Engineer: What is the target, and where does the binder sit?

Analyst: It is ubiquitin-related modifier 1 from Verticillium. The site combines a leucine-rich helical patch, neighbouring loops and the C-terminal tail. All structures and binding outcomes here are predicted, not measured.

Engineer: The target sequence is: MEETSLTVEFSGGLEMLFEDQRKHAVSIPSRSEDGQPATIAHLIDHLCKNVMKDSRKELFVLDDHIRPGILVLINDADWELEGEEAYELKAGDNILFVSTLHGG

The starting nanobody, numbered sequentially along its chain, is: QVQLVESGGGLVQPGGSLRLSCAASGFTFSLADMNWYRQVPGQGLEWVTSINAFGLTEYADSVKGRFTVSRDNPKSTVSLQMNSLKPEDTGVYYCMAITFYRTIEKHWGQGTQVTVSS

Folding the sequences together gives this model.
């Protein structure tokens, strides 16, 4: 099985769910079980199942989607510009998840 | 229904201390970001401090080093310890919760008066 290697970063307190570590080297199968290219949605599931070391999953994912109020950057671009959950992962991608601190 | 009830305000001399409390109900407190704002006489609403669901804090420059925000998730309360109070800290202090259920919503308390005067 071929894998895609990427960097995942957490900020704004989200790192607490992942051993207080900001940067993670993550390798994920390049294709899902049904043969489709791996996406941000697959990455989020992988992070919850295999990387997260805290039981408070709802601070990251709610109803199978990233919690509202978490900003997702794909190579420094807002994921809204890249297709959100459907973005196909590429080797060397940098994915940053940021929990905001206040609604000012 | 969401409720936020502030308490602990009062009259205090300059240099004194007060501890405000905000009791929350009607939402999952541990998933909410909590904020303190104040209404200073003759001025608009001013952000004072925030504490997010992870316990990370931010403070307005005017209160850094004097005010400390904390939260007690089991008791669904957020507290504001105010030390070295100055007359310019006088105002009505509001607790505000940001909830993330389906949509991002802001909920405000009714406020508690803080008066710093000789």
């Amino acid at each position: 099985m071929e894998e895609t290697s990427l960097t995942v970063e957490f900020s704004g307190g989200l790192e607490m769910l992942f051993e207080d570590q900001r940067k993670h080297a993550v390798s994920i199968p390049s294709r899902s079980e049904d043969g489709q290219p791996a996406t941000i949605a697959h990455l989020i599931d992988h992070l919850c199942k295999n990387v997260m070391k805290d039981s408070r999953k709802e601070l990251f994912v709610l109803d199978d989607h990233i919690r509202p109020g978490i900003l997702v950057l794909i190579n420094d671009a807002d994921w809204e510009l890249e297709g959100e959950e459907a973005y196909e992962l590429k080797a060397g991608d940098n994915i940053l998840f940021v929990s905001t601190l206040h609604g000012g | 229904q969401v409720q936020l009830v502030e308490s602990g305000g009062g009259l205090v001399q300059p240099g004194g201390s007060l501890r405000l409390s905000c009791a929350a109900s009607g939402f999952t407190f541990s998933l909410a970001d909590m904020n303190w704002y104040r209404q200073v006489p003759g001025q608009g609403l001013e952000w004072v401090t925030s504490i997010n669901a992870f316990g990370l804090t931010e403070y307005a420059d005017s209160v850094k080093g004097r005010f400390t925000v904390s939260r007690d998730n089991p008791k669904s309360t957020v507290s504001l310890q105010m030390n070295s109070l100055k007359p310019e800290d006088t105002g009505v202090y509001y607790c505000m919760a940001i909830t993330f259920y389906r949509t991002i919503e802001k909920h405000w308390g009714q406020g508690t008066q803080v008066t710093v005067s000789s």

I'm tempted to drop the binder change Glu58Asp. Would that mean missing a better candidate?

Analyst: No, predicted binding is about the same. The shorter CDR2 side chain still meets target Leu101 but loses its hydrogen bond to target His102, which seems dispensable.

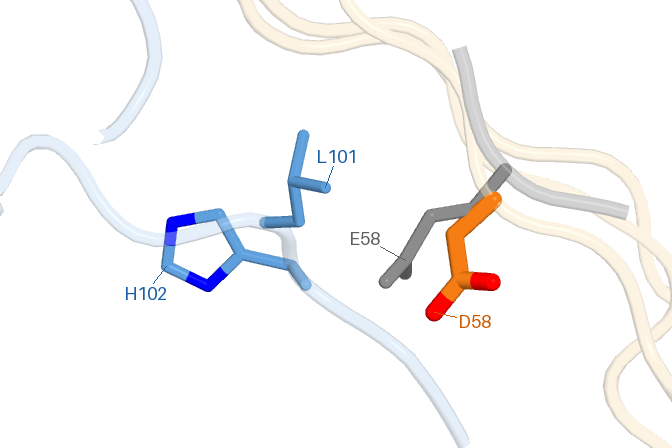
Glu58Asp near target Leu101 and His102, with the old side chain gray, the new orange and target residues blue. Only one of the repeated predictions is pictured each time, with dashes for its possible hydrogen bonds; the discussion ignores those that don't recur across predictions.

Engineer: Does Phe54Tyr + Ile104Pro weaken the hold?

Analyst: Yes, the predicted hold is far weaker, with no reliable pose. In the parent sequence, CDR2's Phe54 nestles against target Gly13, Leu14, Met16, Leu17, Leu59 and Ser99, while CDR3's Ile104 meets target Pro68. Either change could be responsible.

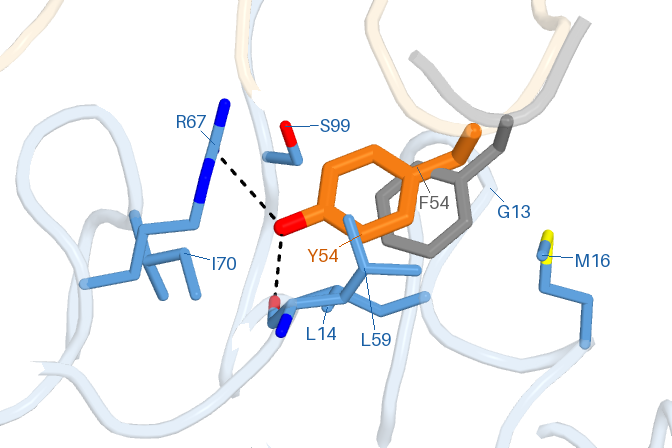
Phe54Tyr near target Leu14, Met16 and Leu59.

Engineer: Does Leu31Lys + Ile98Tyr enhance binding?

Analyst: No, predicted binding falls sharply, and placement is uncertain. CDR1's Leu31 lies against target Glu58 and Leu59, and CDR3's Ile98 against target Gly103. Added charge or bulk may disrupt those contacts.

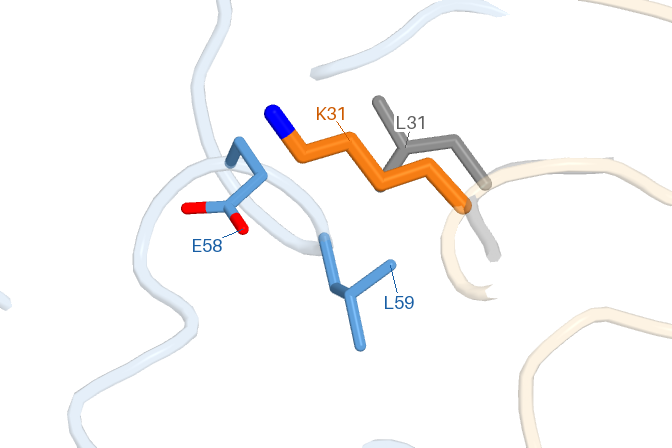
Leu31Lys near target Glu58 and Leu59.

Engineer: Would dropping Asp33Tyr + Glu58Ile + Phe100Leu cost us a better binder?

Analyst: No, predicted binding declines, with no dependable pose. The candidate puts a large ring in CDR1 beside target Thr100, removes the hydrogen bond to target His102, and replaces the CDR3 ring covering target Arg67, Pro68 and Gly69. Their effects are inseparable.

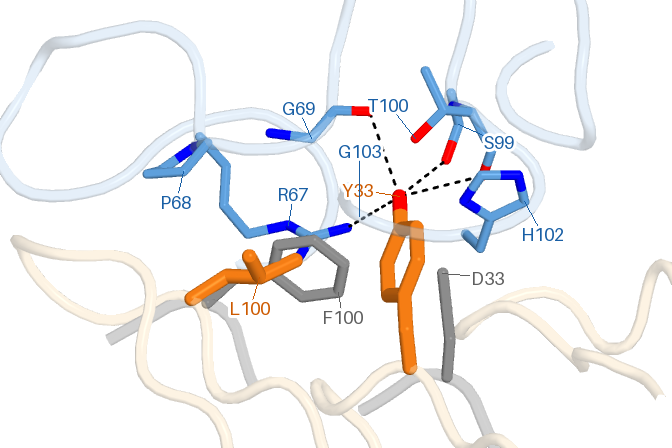
Asp33Tyr + Phe100Leu near target Arg67, Pro68 and Thr100.

Engineer: Does Asp33Val + Arg102Leu loosen the grip?

Analyst: No, the modelled grip is about the same. Valine, like aspartate, only grazes target Thr100, and CDR3's position 102 loses a marginal touch on target Pro68. Neither original side chain appears to contribute much.

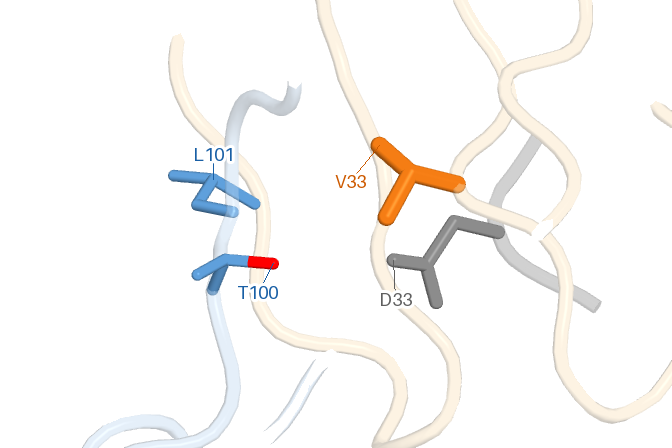
Asp33Val near target Thr100 and Leu101.

Engineer: Does Ser50Asp + Phe54Tyr + Leu56Asp improve binding?

Analyst: No, it reduces predicted binding and leaves the pose unresolved. Binder Ser50 skims target Leu101 and His102, and binder Leu56 covers target Gly12, Gly13 and Leu101. Two carboxylates and a hydroxyl probably suit this largely nonpolar surface poorly.

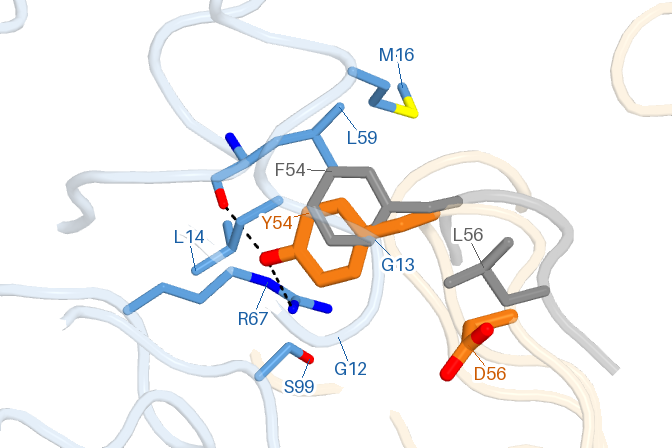
Phe54Tyr + Leu56Asp near target Gly12, Gly13 and Met16.

Engineer: If I drop Ala53Leu + Ile98Thr + Tyr101Asp, do I miss a better binder?

Analyst: Yes, predicted binding is far better, so this becomes the parent sequence. CDR2's Leu53 rests against target Leu59 and Arg67, where alanine hardly reaches Leu59. In CDR3, Thr98 gives up contact with target Gly103, and Asp101 brushes target Leu62. Leucine filling a gap is a plausible explanation, but it isn't isolated.

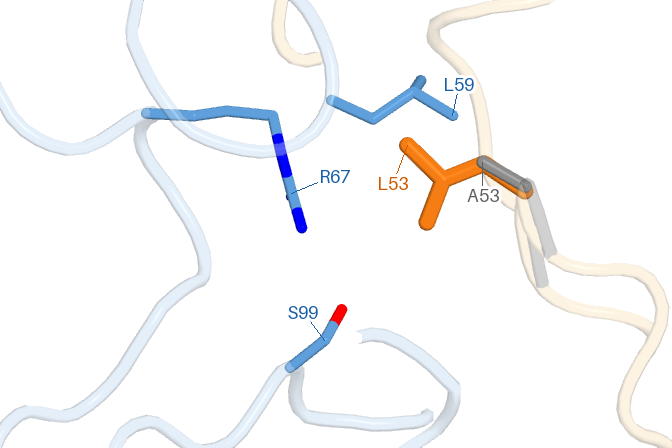
Ala53Leu near target Leu59 and Arg67.

Engineer: Does Asp33Asn reduce the hold?

Analyst: No, the predicted hold is firmer, and the change carries forward. Aspartate only skims the tail, whereas asparagine hydrogen-bonds to target Thr100 at both backbone and side chain. Its amide can donate hydrogen bonds, which likely explains the gain. Binder Asn52 and Lys106 also gain bonds to the tail's backbone.

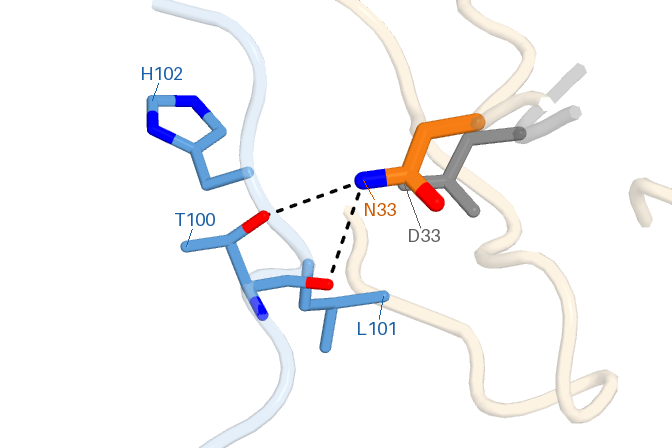
Asp33Asn near target Thr100, Leu101 and His102.

Engineer: Does Phe100Tyr enhance binding?

Analyst: No, predicted binding is far worse. The ring keeps target Pro68 and Gly69 and adds a hydrogen bond to target Thr100, while binder Lys106 loses its bond to target Gly103. Burying the hydroxyl may cost more than the new bond repays.

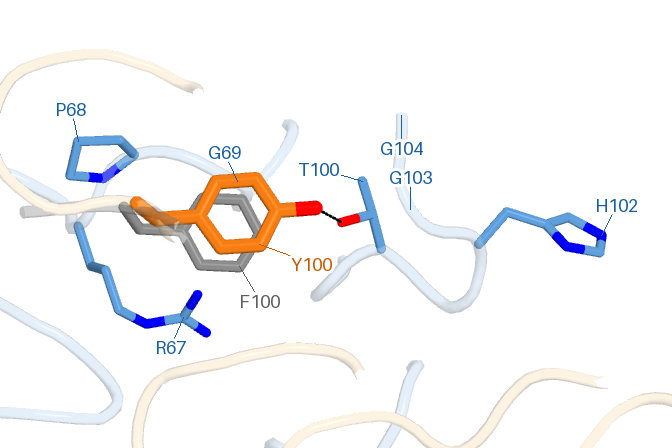
Phe100Tyr near target Pro68, Gly69 and Thr100.

Engineer: I'm tempted to drop Asn35Ser + Ser50Ala + Phe54Ile. Would I miss an improvement?

Analyst: No, predicted binding drops steeply. CDR1's Ser35 lacks asparagine's bond to the target Gly103 backbone, Ala50 remains peripheral, and Ile54 misses target Leu17 and Ser99. Both lost anchoring and a less filled patch could contribute.

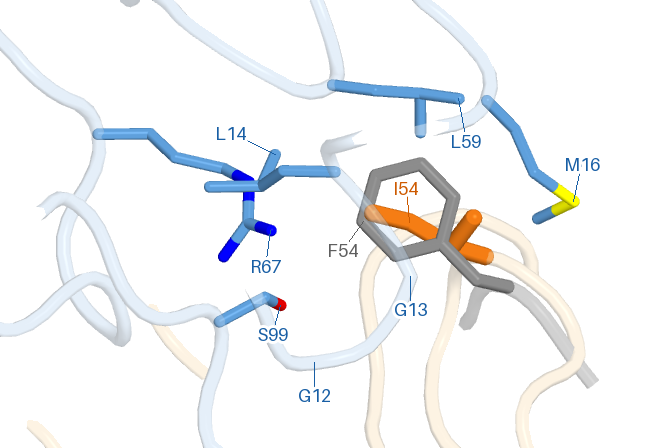
Phe54Ile near target Leu14, Met16 and Leu59.

Engineer: Does Leu31Asp weaken the hold?

Analyst: Yes, greatly, in the prediction. Leucine lies against target Glu58, while aspartate loses that contact and just brushes target Arg67. Lost packing and repulsion between like charges are likely causes, despite new hydrogen bonds elsewhere to target His102.

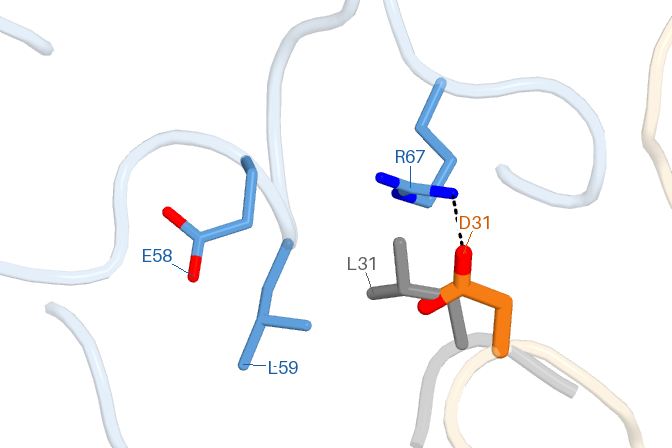
Leu31Asp near target Glu58, Leu59 and Arg67.

Engineer: Does Ser30Ala + Glu58Asp enhance binding?

Analyst: Yes, predicted binding improves, making this the parent sequence. CDR1's position 30 still grazes target Leu59, position 58 still meets target Leu101, and framework Trp47 loses a hydrogen bond to target His102. These contacts don't explain the gain.

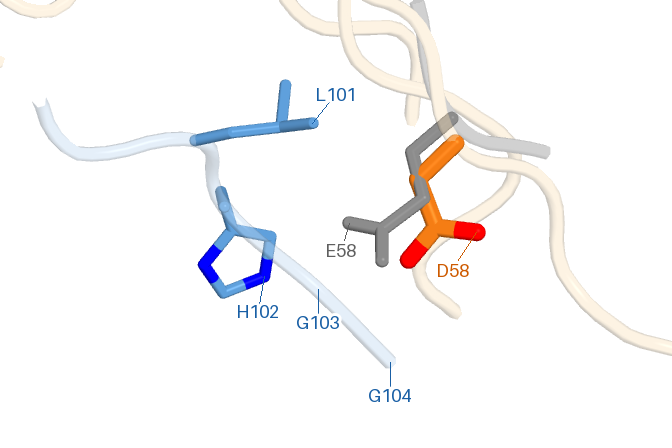
Glu58Asp near target Leu101 and His102.

Engineer: Would discarding Asn33Ile + Asn35Gly + Asp58Tyr lose a better binder?

Analyst: No, predicted binding is much poorer, without a trustworthy pose. Isoleucine cannot make Asn33's side-chain bonds to target Thr100, glycine may leave a gap near target His102, and tyrosine may crowd target Leu101.

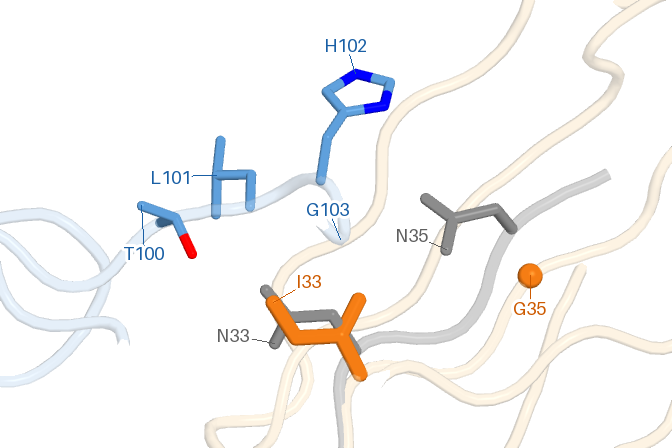
Asn33Ile + Asn35Gly near target Thr100 and His102.

Engineer: Does Leu56Met + Asp58Leu reduce the hold?

Analyst: Yes, the computed hold is reduced. Met56 keeps target Gly13 but loses Gly12, and Leu58 meets target Leu101 just as aspartate does. Branched leucine may fit the glycine loop better, though neither change is isolated.

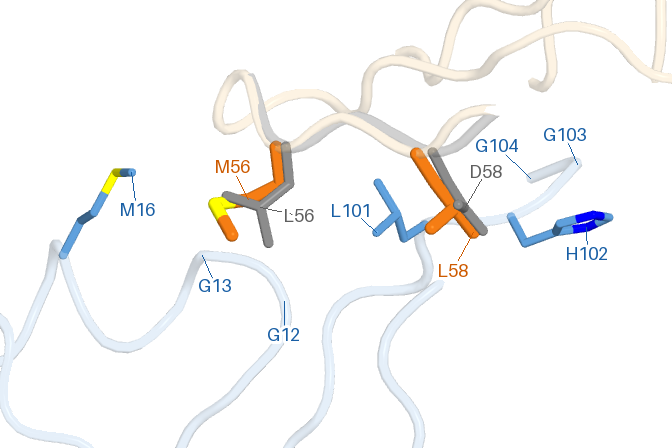
Leu56Met + Asp58Leu near target Gly12, Gly13 and Leu101.

Engineer: Does Asn33Asp + Leu53Ala + Asp58Glu strengthen binding?

Analyst: No, these reversions greatly reduce predicted binding. Position 33 loses both bonds to target Thr100, binder Asn52 loses its own, and position 53 no longer reaches target Arg67. Position 58 still meets target Leu101, so the first two changes are likelier causes.

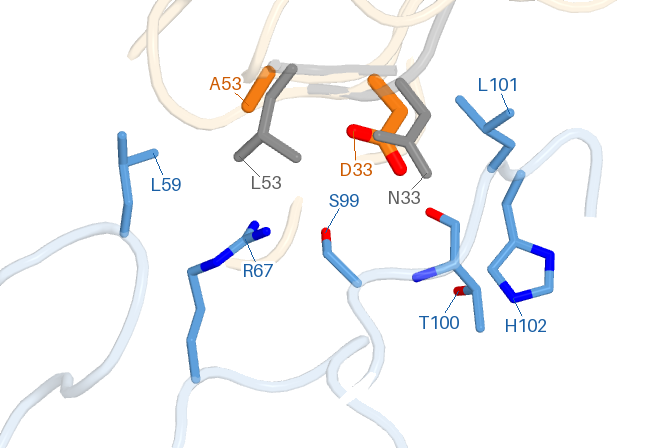
Asn33Asp + Leu53Ala near target Arg67 and Thr100.

Engineer: If Phe100Gly + Ile104Pro leaves the panel, do we miss a better binder?

Analyst: No, expected binding falls a long way. Glycine retains only faint contact where the ring covers target Pro68 and Gly69, and proline lets go of target Pro68. Uncovering that loop probably hurts, and both changes may reshape CDR3.

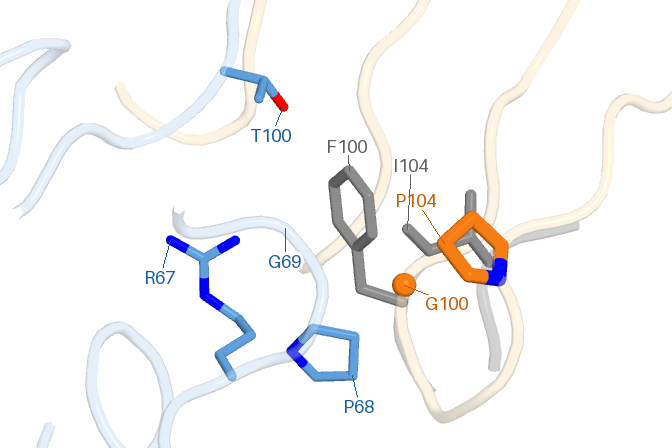
Phe100Gly + Ile104Pro near target Arg67, Pro68 and Gly69.

Engineer: Does Ala30Met + Leu53Asn + Phe100Asn loosen the grip?

Analyst: Yes, the modelled grip is far weaker. Met30 reaches target Glu58, but Asn53 loses target Arg67. Asn100 hydrogen-bonds with target Arg67 and Pro68 while losing Gly69, and binder Asn33 loses one bond to target Thr100. The new polar contacts apparently cannot replace nonpolar packing.

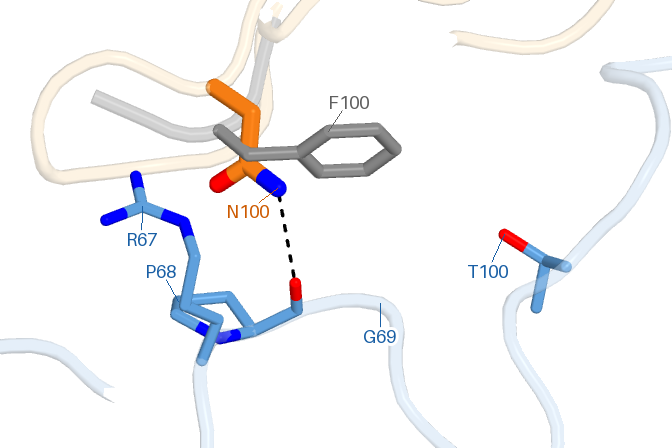
Phe100Asn near target Arg67, Pro68 and Gly69.

Engineer: Does Leu53Trp + Thr57Trp enhance binding?

Analyst: No, predicted binding is far lower. Trp53 trades target Arg67 for Gly69, Ile70 and a bond to the Leu59 backbone, while CDR2's position 57 still only grazes target Leu101. The rings may be too bulky, but the contacts don't settle it.

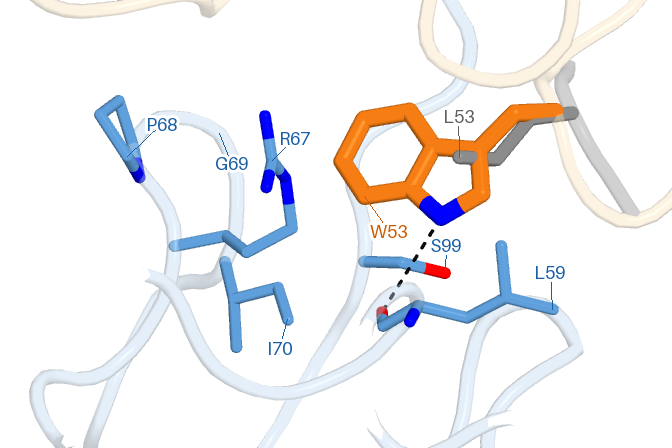
Leu53Trp near target Leu59, Arg67 and Ile70.

Engineer: Would dropping Phe54Tyr on its own mean missing a better binder?

Analyst: No, predicted binding is far worse, and no convincing pose emerges. The sole addition is a hydroxyl, so the patch around target Leu14, Met16, Leu17 and Leu59 probably lacks room or a polar partner for it.

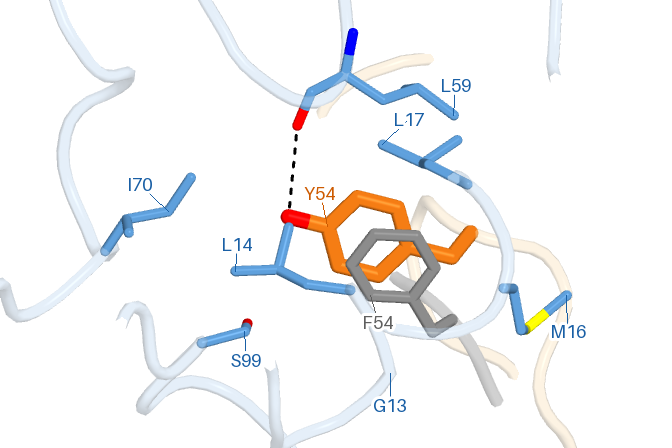
Phe54Tyr near target Leu14, Met16, Leu17 and Leu59.

Engineer: Which design comes out best overall?

Analyst: The one carrying Ser30Ala + Asp33Asn + Ala53Leu + Glu58Asp + Ile98Thr + Tyr101Asp. It has a confidently modelled interface and far better predicted binding than the start.

Its sequence is: QVQLVESGGGLVQPGGSLRLSCAASGFTFALANMNWYRQVPGQGLEWVTSINLFGLTDYADSVKGRFTVSRDNPKSTVSLQMNSLKPEDTGVYYCMATTFDRTIEKHWGQGTQVTVSS

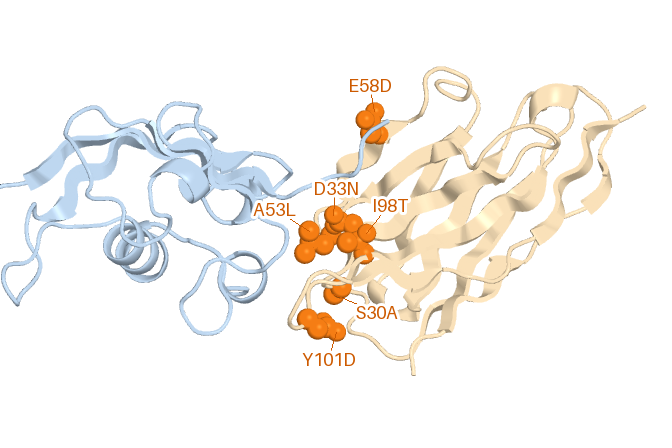
The final complex, with the target pale blue, the binder pale orange and side chains that differ from the start as orange spheres.

Engineer: What does this target want from a binder?

Analyst: The predictions favor nonpolar packing around a few well-placed hydrogen bonds. Binder Phe54 fills the helical patch, and Phe100 and Ile104 cover target Pro68. Leucines suit binder position 53 against target Arg67, 56 against target Gly12 and Gly13, and 31 beside target Glu58. Binder Asn33 and Asn52 supply amides to hold target Thr100, while Trp47, Ser50 and Asp58 line the tail at target Leu101 and His102.

The predictions argue against a hydroxyl on either interface phenylalanine and a negative charge at binder position 31. Less certainly, since those changes come in groups, they disfavor shrinking the phenylalanines or putting tryptophan or asparagine at 53. An extra hydrogen bond is no guarantee of better predicted binding.